Single changes to a nanobody designed against Gp230

Target, Gp230: MLRIVDEMNNEGTLIIKDEGNKLKFKIEEHNTGEEKTIKLGLKKLKKLYRSIDKYVNYDEIKRDDKDGCSYVLEKNKKFLEVELCVVNYGFVIGELTDSGRQDNWVVITVEDEEMEDILKELERKINELEGDTNEK

Starting nanobody, numbered sequentially along the chain: EVQLQESGGGLVQAGGSLRLSCAASGRTSRIYFVGWFRQAPGKEREFVAEIKWRTGRLYYADSVKGRFTISRDNAKNTVYLQMNSLKPEDTAVYYCAAYDRYESSNTYWGQGTQVTVSS

The two are predicted to dock like this:
Amino acid sequence: MLRIVDEMNNEGTLIIKDEGNKLKFKIEEHNTGEEKTIKLGLKKLKKLYRSIDKYVNYDEIKRDDKDGCSYVLEKNKKFLEVELCVVNYGFVIGELTDSGRQDNWVVITVEDEEMEDILKELERKINELEGDTNEK
Amino acid sequence: EVQLQESGGGLVQAGGSLRLSCAASGRTSRIYFVGWFRQAPGKEREFVAEIKWRTGRLYYADSVKGRFTISRDNAKNTVYLQMNSLKPEDTAVYYCAAYDRYESSNTYWGQGTQVTVSS
Repeated sequence: MLRIVDEMNNEGTLIIKDEGNKLKFKIEEHNTGEEKTIKLGLKKLKKLYRSIDKYVNYDEIKRDDKDGCSYVLEKNKKFLEVELCVVNYGFVIGELTDSGRQDNWVVITVEDEEMEDILKELERKINELEGDTNEK
Repeated sequence: EVQLQESGGGLVQAGGSLRLSCAASGRTSRIYFVGWFRQAPGKEREFVAEIKWRTGRLYYADSVKGRFTISRDNAKNTVYLQMNSLKPEDTAVYYCAAYDRYESSNTYWGQGTQVTVSS
């Protein structure tokens, strides 16, 4: 289980934990008590990993140029979004309307060191799931 | 603490065009989406279009696709709604709305601007 607390901007907590062959992502918003969750399996975990790995490898010039870019994963009328900012990241979980609009989200700010921790957690789960299939 | 001011409404003949503006001020760094809703007399307020403040990602109601275009001028903190091929059923008060990035239940509304499309 990985737990990241944002006490500066939105006052929320991101929790990432194992749930069978998936990872469950949850953000709890402290001021409202609102929470959102999404569960991702191997295929989507790999996509998320590649997106974050790309962002964390940007230098300062690239980060300033790409400030505000984001990566969005959608599943079952829910979304998970990672926003690139100059000095940190936005991590967002929310819902989609029937037309595919983003709605009812919660967000925390994730710092560089915390994003590296998220990458390690993603890599751990990806390796576990690929290793299990390889041990036959 | 985000303030929105609409402008550009008016009277136009069917088939005509109008451009609405929504100027944002205050803590605009908190804005996640800006969009347009409309409300005709005796009807519920309905979604028209929205733009994601930072990425420019667009969404349109089916009833306006191909006729309306939403855009943003980053330098002016202003969102535009270009309305072409207007129909009498587009007659409504048009409201600008901004969604707070950190408090998704917190929506800022403008005062509204009247659009009237005559036959």

All structures and binding outcomes described here came from computational prediction, and none was measured.

K52H, in CDR2 of the starting nanobody, was predicted to bind worse. Lys52 had formed a salt bridge with target Glu81 and a hydrogen bond to target Gln102, whereas the histidine variant could not be placed on the target with confidence. Histidine is shorter and mostly neutral, so it probably could not replace that charge pair.

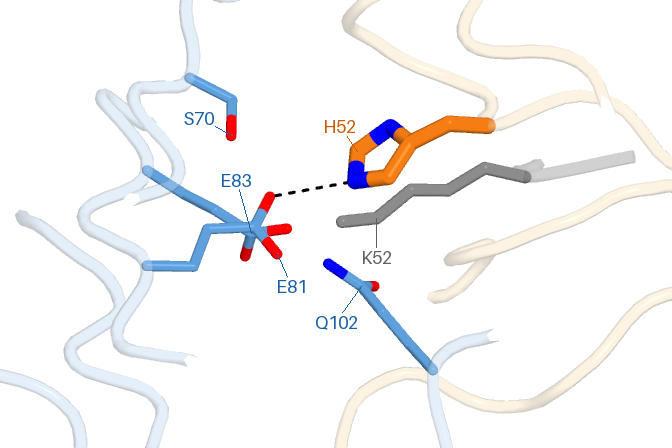
K52H near target Ser70, Glu81, Glu83 and Gln102, with the old side chain in gray, the new one in orange and target residues in blue. Only one of the repeated predictions is pictured each time, with dashes for its possible hydrogen bonds; the discussion ignores those that don't recur across predictions.

The calculation disfavored S104P, in CDR3. Binder Ser104 had rested against Asn104 and Trp105 in a target loop and hydrogen-bonded to the backbone of that tryptophan. With proline, no reliable complex emerged. Proline has no hydrogen bond donor and restricts the backbone, and either property could have disturbed the fit.

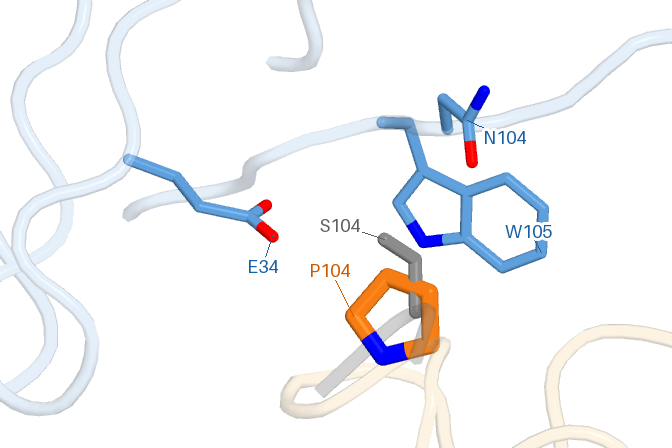
S104P beside target Glu34, Asn104 and Trp105.

R54K, in CDR2, was predicted to bind about as well as the parent sequence. Like the arginine, the lysine formed a salt bridge with target Asp67 and lay against target Gly68, suggesting that either long, positive side chain could serve. Elsewhere, binder Tyr99 gained a hydrogen bond to target Arg101. The change was not kept.

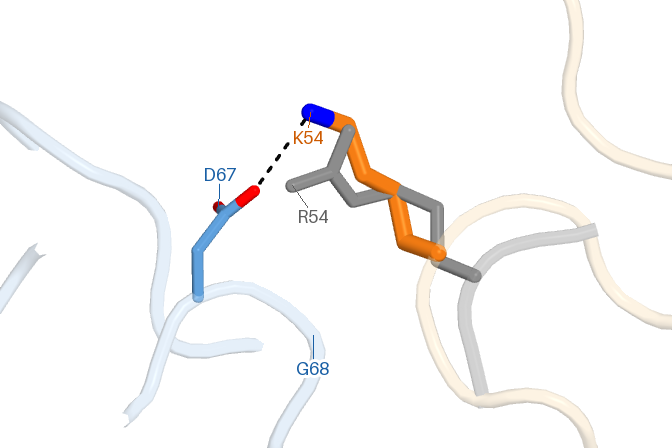
R54K with target Asp67 and Gly68.

R57L, also in CDR2, gave a poorer predicted binder. Binder Arg57 had only grazed target Val72, Glu74 and Gln102, yet the leucine variant had no dependable binding geometry. Such light contacts did not explain the result, although losing a positive charge near an acidic surface may have contributed.

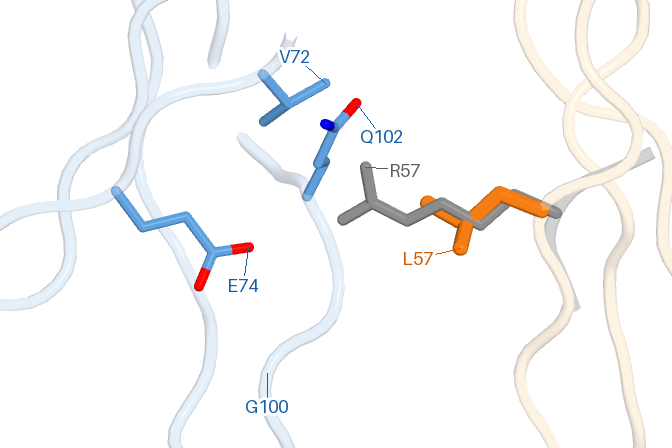
R57L near target Val72, Glu74, Gly100 and Gln102.

Y59D was inferior by the score. The ring of Tyr59, in CDR2, had lain against target Arg101, and with aspartate the model could not settle on a complex. An acid might seem a natural partner for arginine, but this short side chain gave up the broad aromatic surface that arginine often lies along.

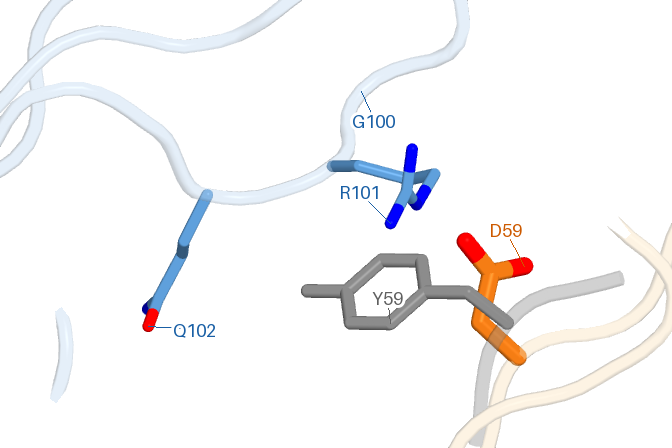
Y59D alongside target Gly100, Arg101 and Gln102.

S104Y was predicted to bind worse than the parent sequence. It put a large ring where the small CDR3 serine had met target Asn104 and Trp105, and the nanobody's position became uncertain. Tyrosine also has a hydroxyl, but probably held it too far out to reproduce the serine's hydrogen bond to the target backbone.

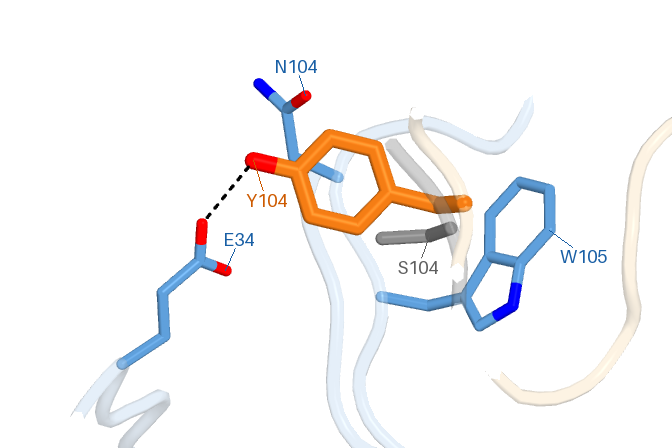
S104Y with target Glu34, Asn104 and Trp105.

S104I was disfavored by the calculation as well, and its placement was unreliable. Isoleucine offered a hydrophobic surface to target Trp105, but it is branched and cannot hydrogen-bond through its side chain. Together with the proline and tyrosine results, this suggested that the site suited something small and polar.

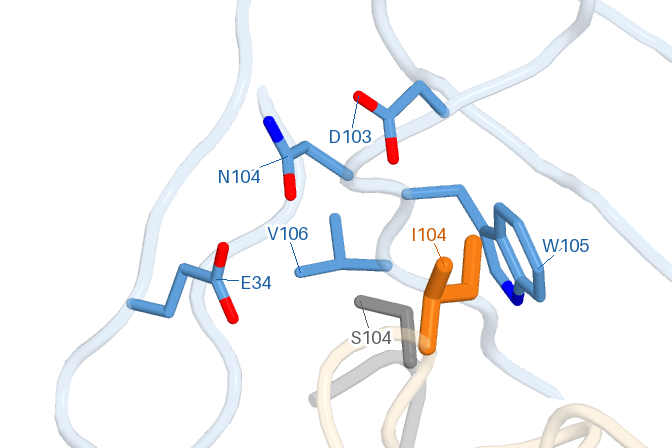
S104I laid onto the earlier design's pose, near target Asp103, Asn104, Trp105 and Val106.

Y32V, in CDR1, yielded a poorer predicted binder. Tyr32 had hydrogen-bonded to target Glu81 and leaned against target Trp105, while the valine variant produced no trustworthy complex. Valine removed both the hydroxyl and the aromatic ring, so this variant alone could not show which loss mattered.

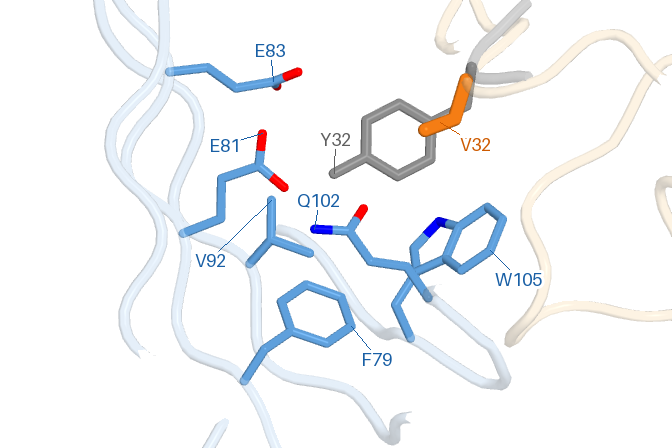
Y32V laid onto the earlier design's pose, among target Glu81, Val92, Gln102 and Trp105.

Y99R, in CDR3, was predicted to bind far better. The tyrosine had simply rested against target Trp105. Arginine preserved that contact and added a salt bridge with target Asp103 and a hydrogen bond to the backbone of target Gln102. These polar interactions apparently outweighed the cost of bringing a positive charge close to target Arg101. The Y99R variant became the parent sequence.

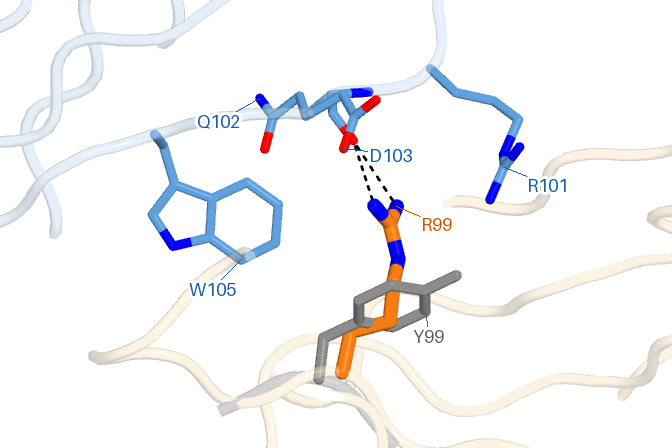
Y99R with target Arg101, Gln102, Asp103 and Trp105.

With F33I, in CDR1, the score was essentially level. Phe33 had contacted target Gln102 and Trp105, and isoleucine retained only the tryptophan. Binder Tyr32 gained a hydrogen bond to target Gln102, while binder Glu50 and Lys52 settled against target Arg101 and Gln102, respectively. Binder Arg99, however, lost its hydrogen bond to the target backbone. The gains and losses may have canceled, and phenylalanine was retained.

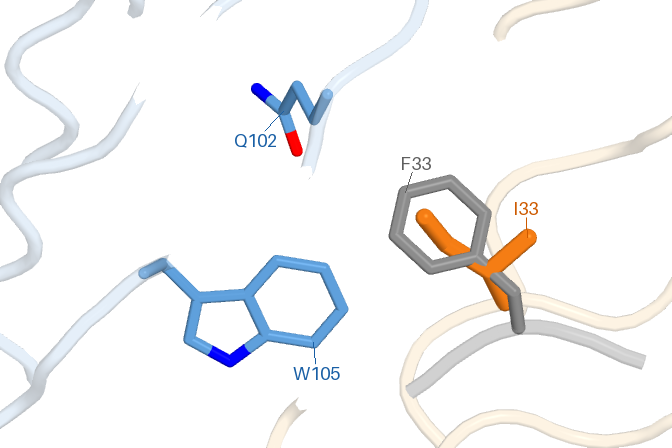
F33I next to target Gln102 and Trp105.

R99K was inferior to the parent sequence by the score. Lysine kept the salt bridge with target Asp103 and the contact with target Trp105, and it avoided the close approach to target Arg101, but the hydrogen bond to the Gln102 backbone disappeared. Charge alone therefore seemed insufficient. The flat guanidinium group of arginine, with its several donors, was probably better able to engage these neighboring target residues at once.

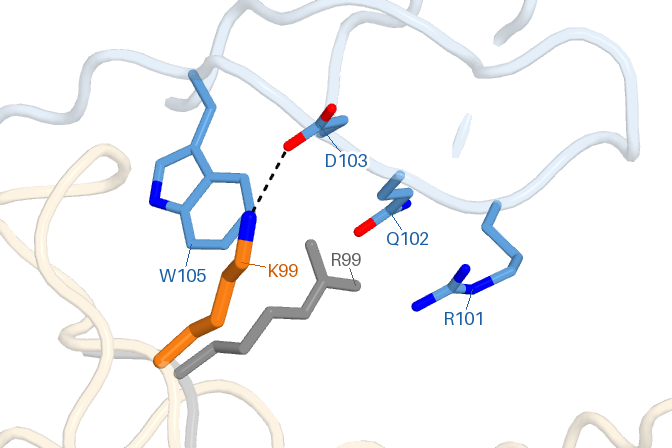
R99K with target Arg101, Gln102, Asp103 and Trp105.

The calculation disfavored Y59E. The glutamate lay against target Arg101, as the CDR2 tyrosine had, but formed no salt bridge with it. That arginine was already paired with binder Glu50, so another acid may have had little to offer in exchange for the lost ring.

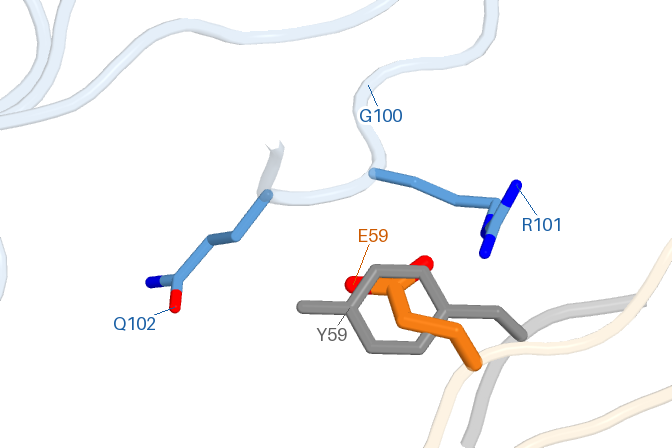
Y59E near target Gly100, Arg101 and Gln102.

Y59L was also a poorer predicted binder. Leucine maintained the contact with target Arg101, so the contacts alone did not distinguish it from tyrosine. Since both acids and now an aliphatic residue had fallen short, a plausible inference was that the target arginine preferred an aromatic face, which allows a cation–π interaction.

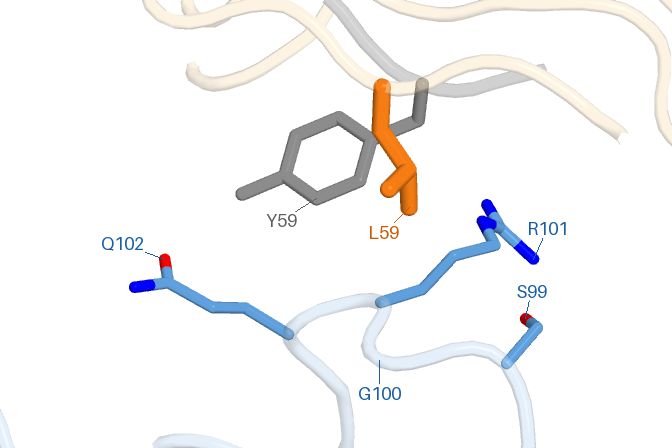
Y59L beside target Ser99, Gly100, Arg101 and Gln102.

T55S, in CDR2, was favored by the calculation. Threonine and serine both merely brushed target Gly68 and Ser70, so the contacts did not account for the improvement. Removing the methyl group may have let the binder loop sit more comfortably beside that target strand. The change was carried forward, giving a parent sequence with T55S+Y99R.

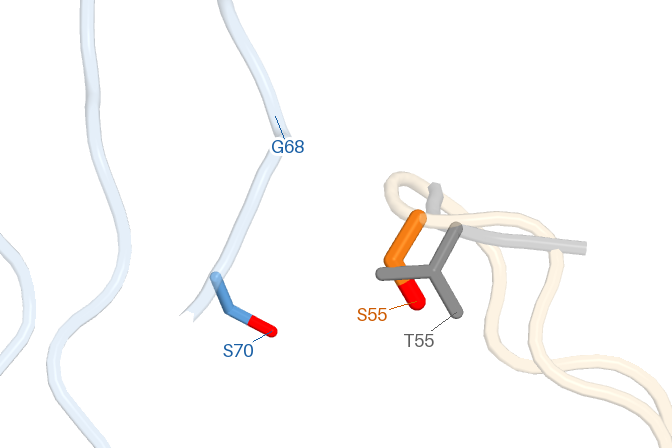
T55S near target Gly68 and Ser70.

R101S, in the binder's CDR3, was predicted to bind far worse. Binder Arg101 had formed a salt bridge with target Glu83, lain against target Val107 and hydrogen-bonded through its backbone to target Trp105. The serine variant could not be positioned reliably. Serine could in principle still make the backbone bond, so the loss of the long, charged side chain was the likelier cause.

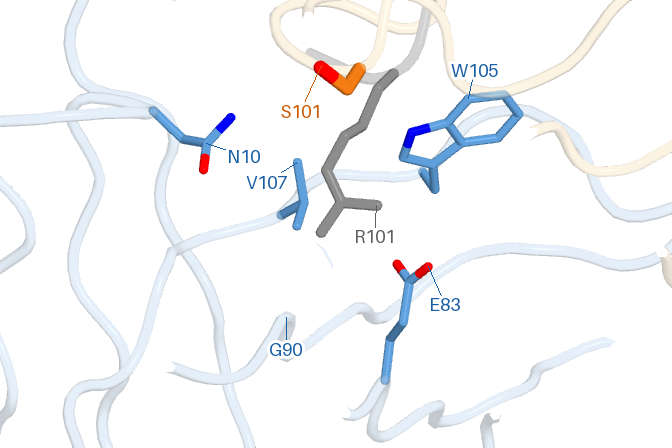
R101S among target Asn10, Glu83, Trp105 and Val107.

F33E was inferior by the score. Where the CDR1 phenylalanine had pressed against target Gln102 and Trp105, glutamate made only glancing contact with them and with target Arg101. Binder Tyr32 gained a hydrogen bond to target Gln102 and binder Tyr59 reached target Gly100, but binder Ser104 lost contact with target Asn104. Given that isoleucine had been tolerated, position 33 appeared to need a hydrophobic side chain against the tryptophan.

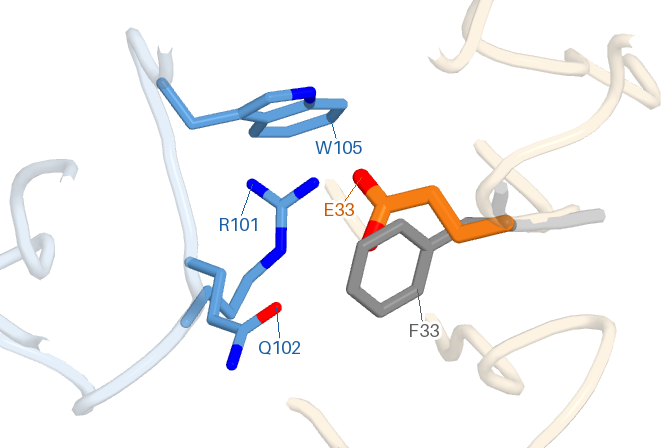
F33E with target Arg101, Gln102 and Trp105.

Y32F, in CDR1, gave a better predicted binder. Removing the hydroxyl cost the hydrogen bond to target Glu81, but the ring stayed against target Trp105 and now also met target Val92. The hydrogen bond was thus dispensable in this design, and the earlier valine result more likely reflected loss of the ring. The change was kept, making Y32F+T55S+Y99R the parent sequence.

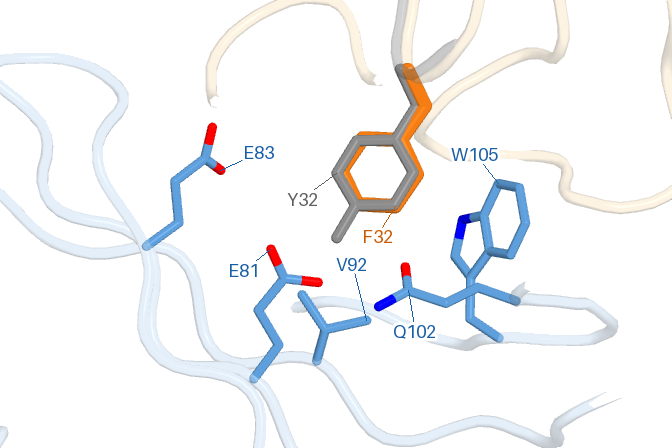
Y32F among target Glu81, Val92, Gln102 and Trp105.

S104D was strongly disfavored by the calculation. The CDR3 serine had still been touching target Asn104 and Trp105 and hydrogen-bonding to the backbone of the latter, whereas aspartate left no credible complex. Being fairly small and polar was evidently not enough. A carboxylate cannot ordinarily donate a hydrogen bond and is costly to bury, which may explain why it could not stand in for the hydroxyl.

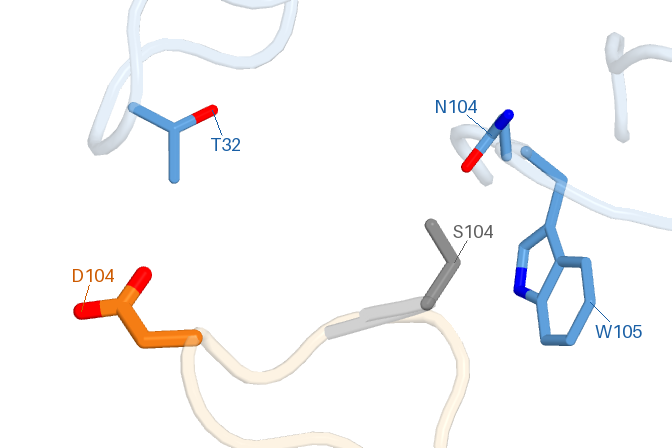
S104D laid onto the earlier design's pose, near target Thr32, Asn104 and Trp105.

The best design overall carried Y32F+T55S+Y99R and was predicted to bind far better than the starting nanobody, with a confidently modelled interface. In that model, binder Ser55 made a backbone-to-backbone hydrogen bond with target Gly68. Binder Arg54 formed salt bridges with target Asp67 and Glu83 and a hydrogen bond to the backbone of target Leu84.

Final nanobody: EVQLQESGGGLVQAGGSLRLSCAASGRTSRIFFVGWFRQAPGKEREFVAEIKWRSGRLYYADSVKGRFTISRDNAKNTVYLQMNSLKPEDTAVYYCAARDRYESSNTYWGQGTQVTVSS

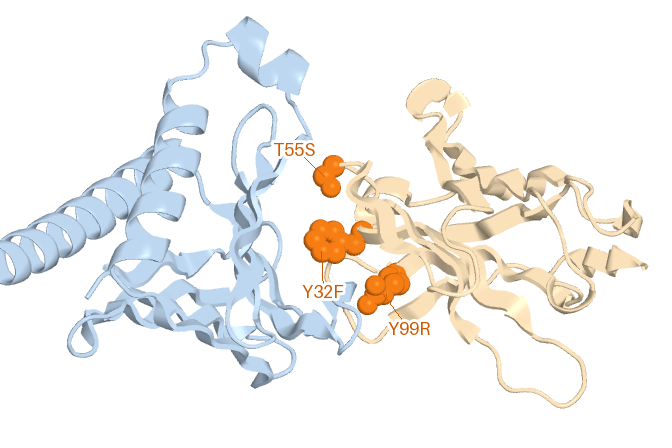
The whole final complex, with the target in pale blue, the binder in pale orange and the side chains changed by Y32F+T55S+Y99R as orange spheres.

Taken together, the predictions favored a binder that surrounded target Trp105 with well-matched side chains. These were an aromatic ring at binder position 32, preferably phenylalanine, a hydrophobic residue at 33, either phenylalanine or isoleucine, and serine at 104, hydrogen-bonded to the target backbone. Arginine at binder position 99 gave the largest predicted gain, touching the same tryptophan while engaging target Asp103 and the Gln102 backbone.

The predictions also favored long, positive side chains opposite the target's acids: binder Lys52 for Glu81, binder Arg101 for Glu83, and arginine or lysine at binder position 54 for Asp67. Target Arg101 was met by binder Tyr59, Glu50 and framework Phe47, although the last two were never varied. Serine was preferred to threonine at binder position 55 and arginine to leucine at 57, for reasons the contacts left unclear.

By these calculations, the changes to avoid were acids at binder positions 33, 59 and 104, proline or bulky residues at 104, and loss of the ring at 32 or 59. Replacing binder Lys52 or Arg101 with a shorter, neutral residue was also disfavored, as was lysine in place of binder Arg99, even though it preserved the charge.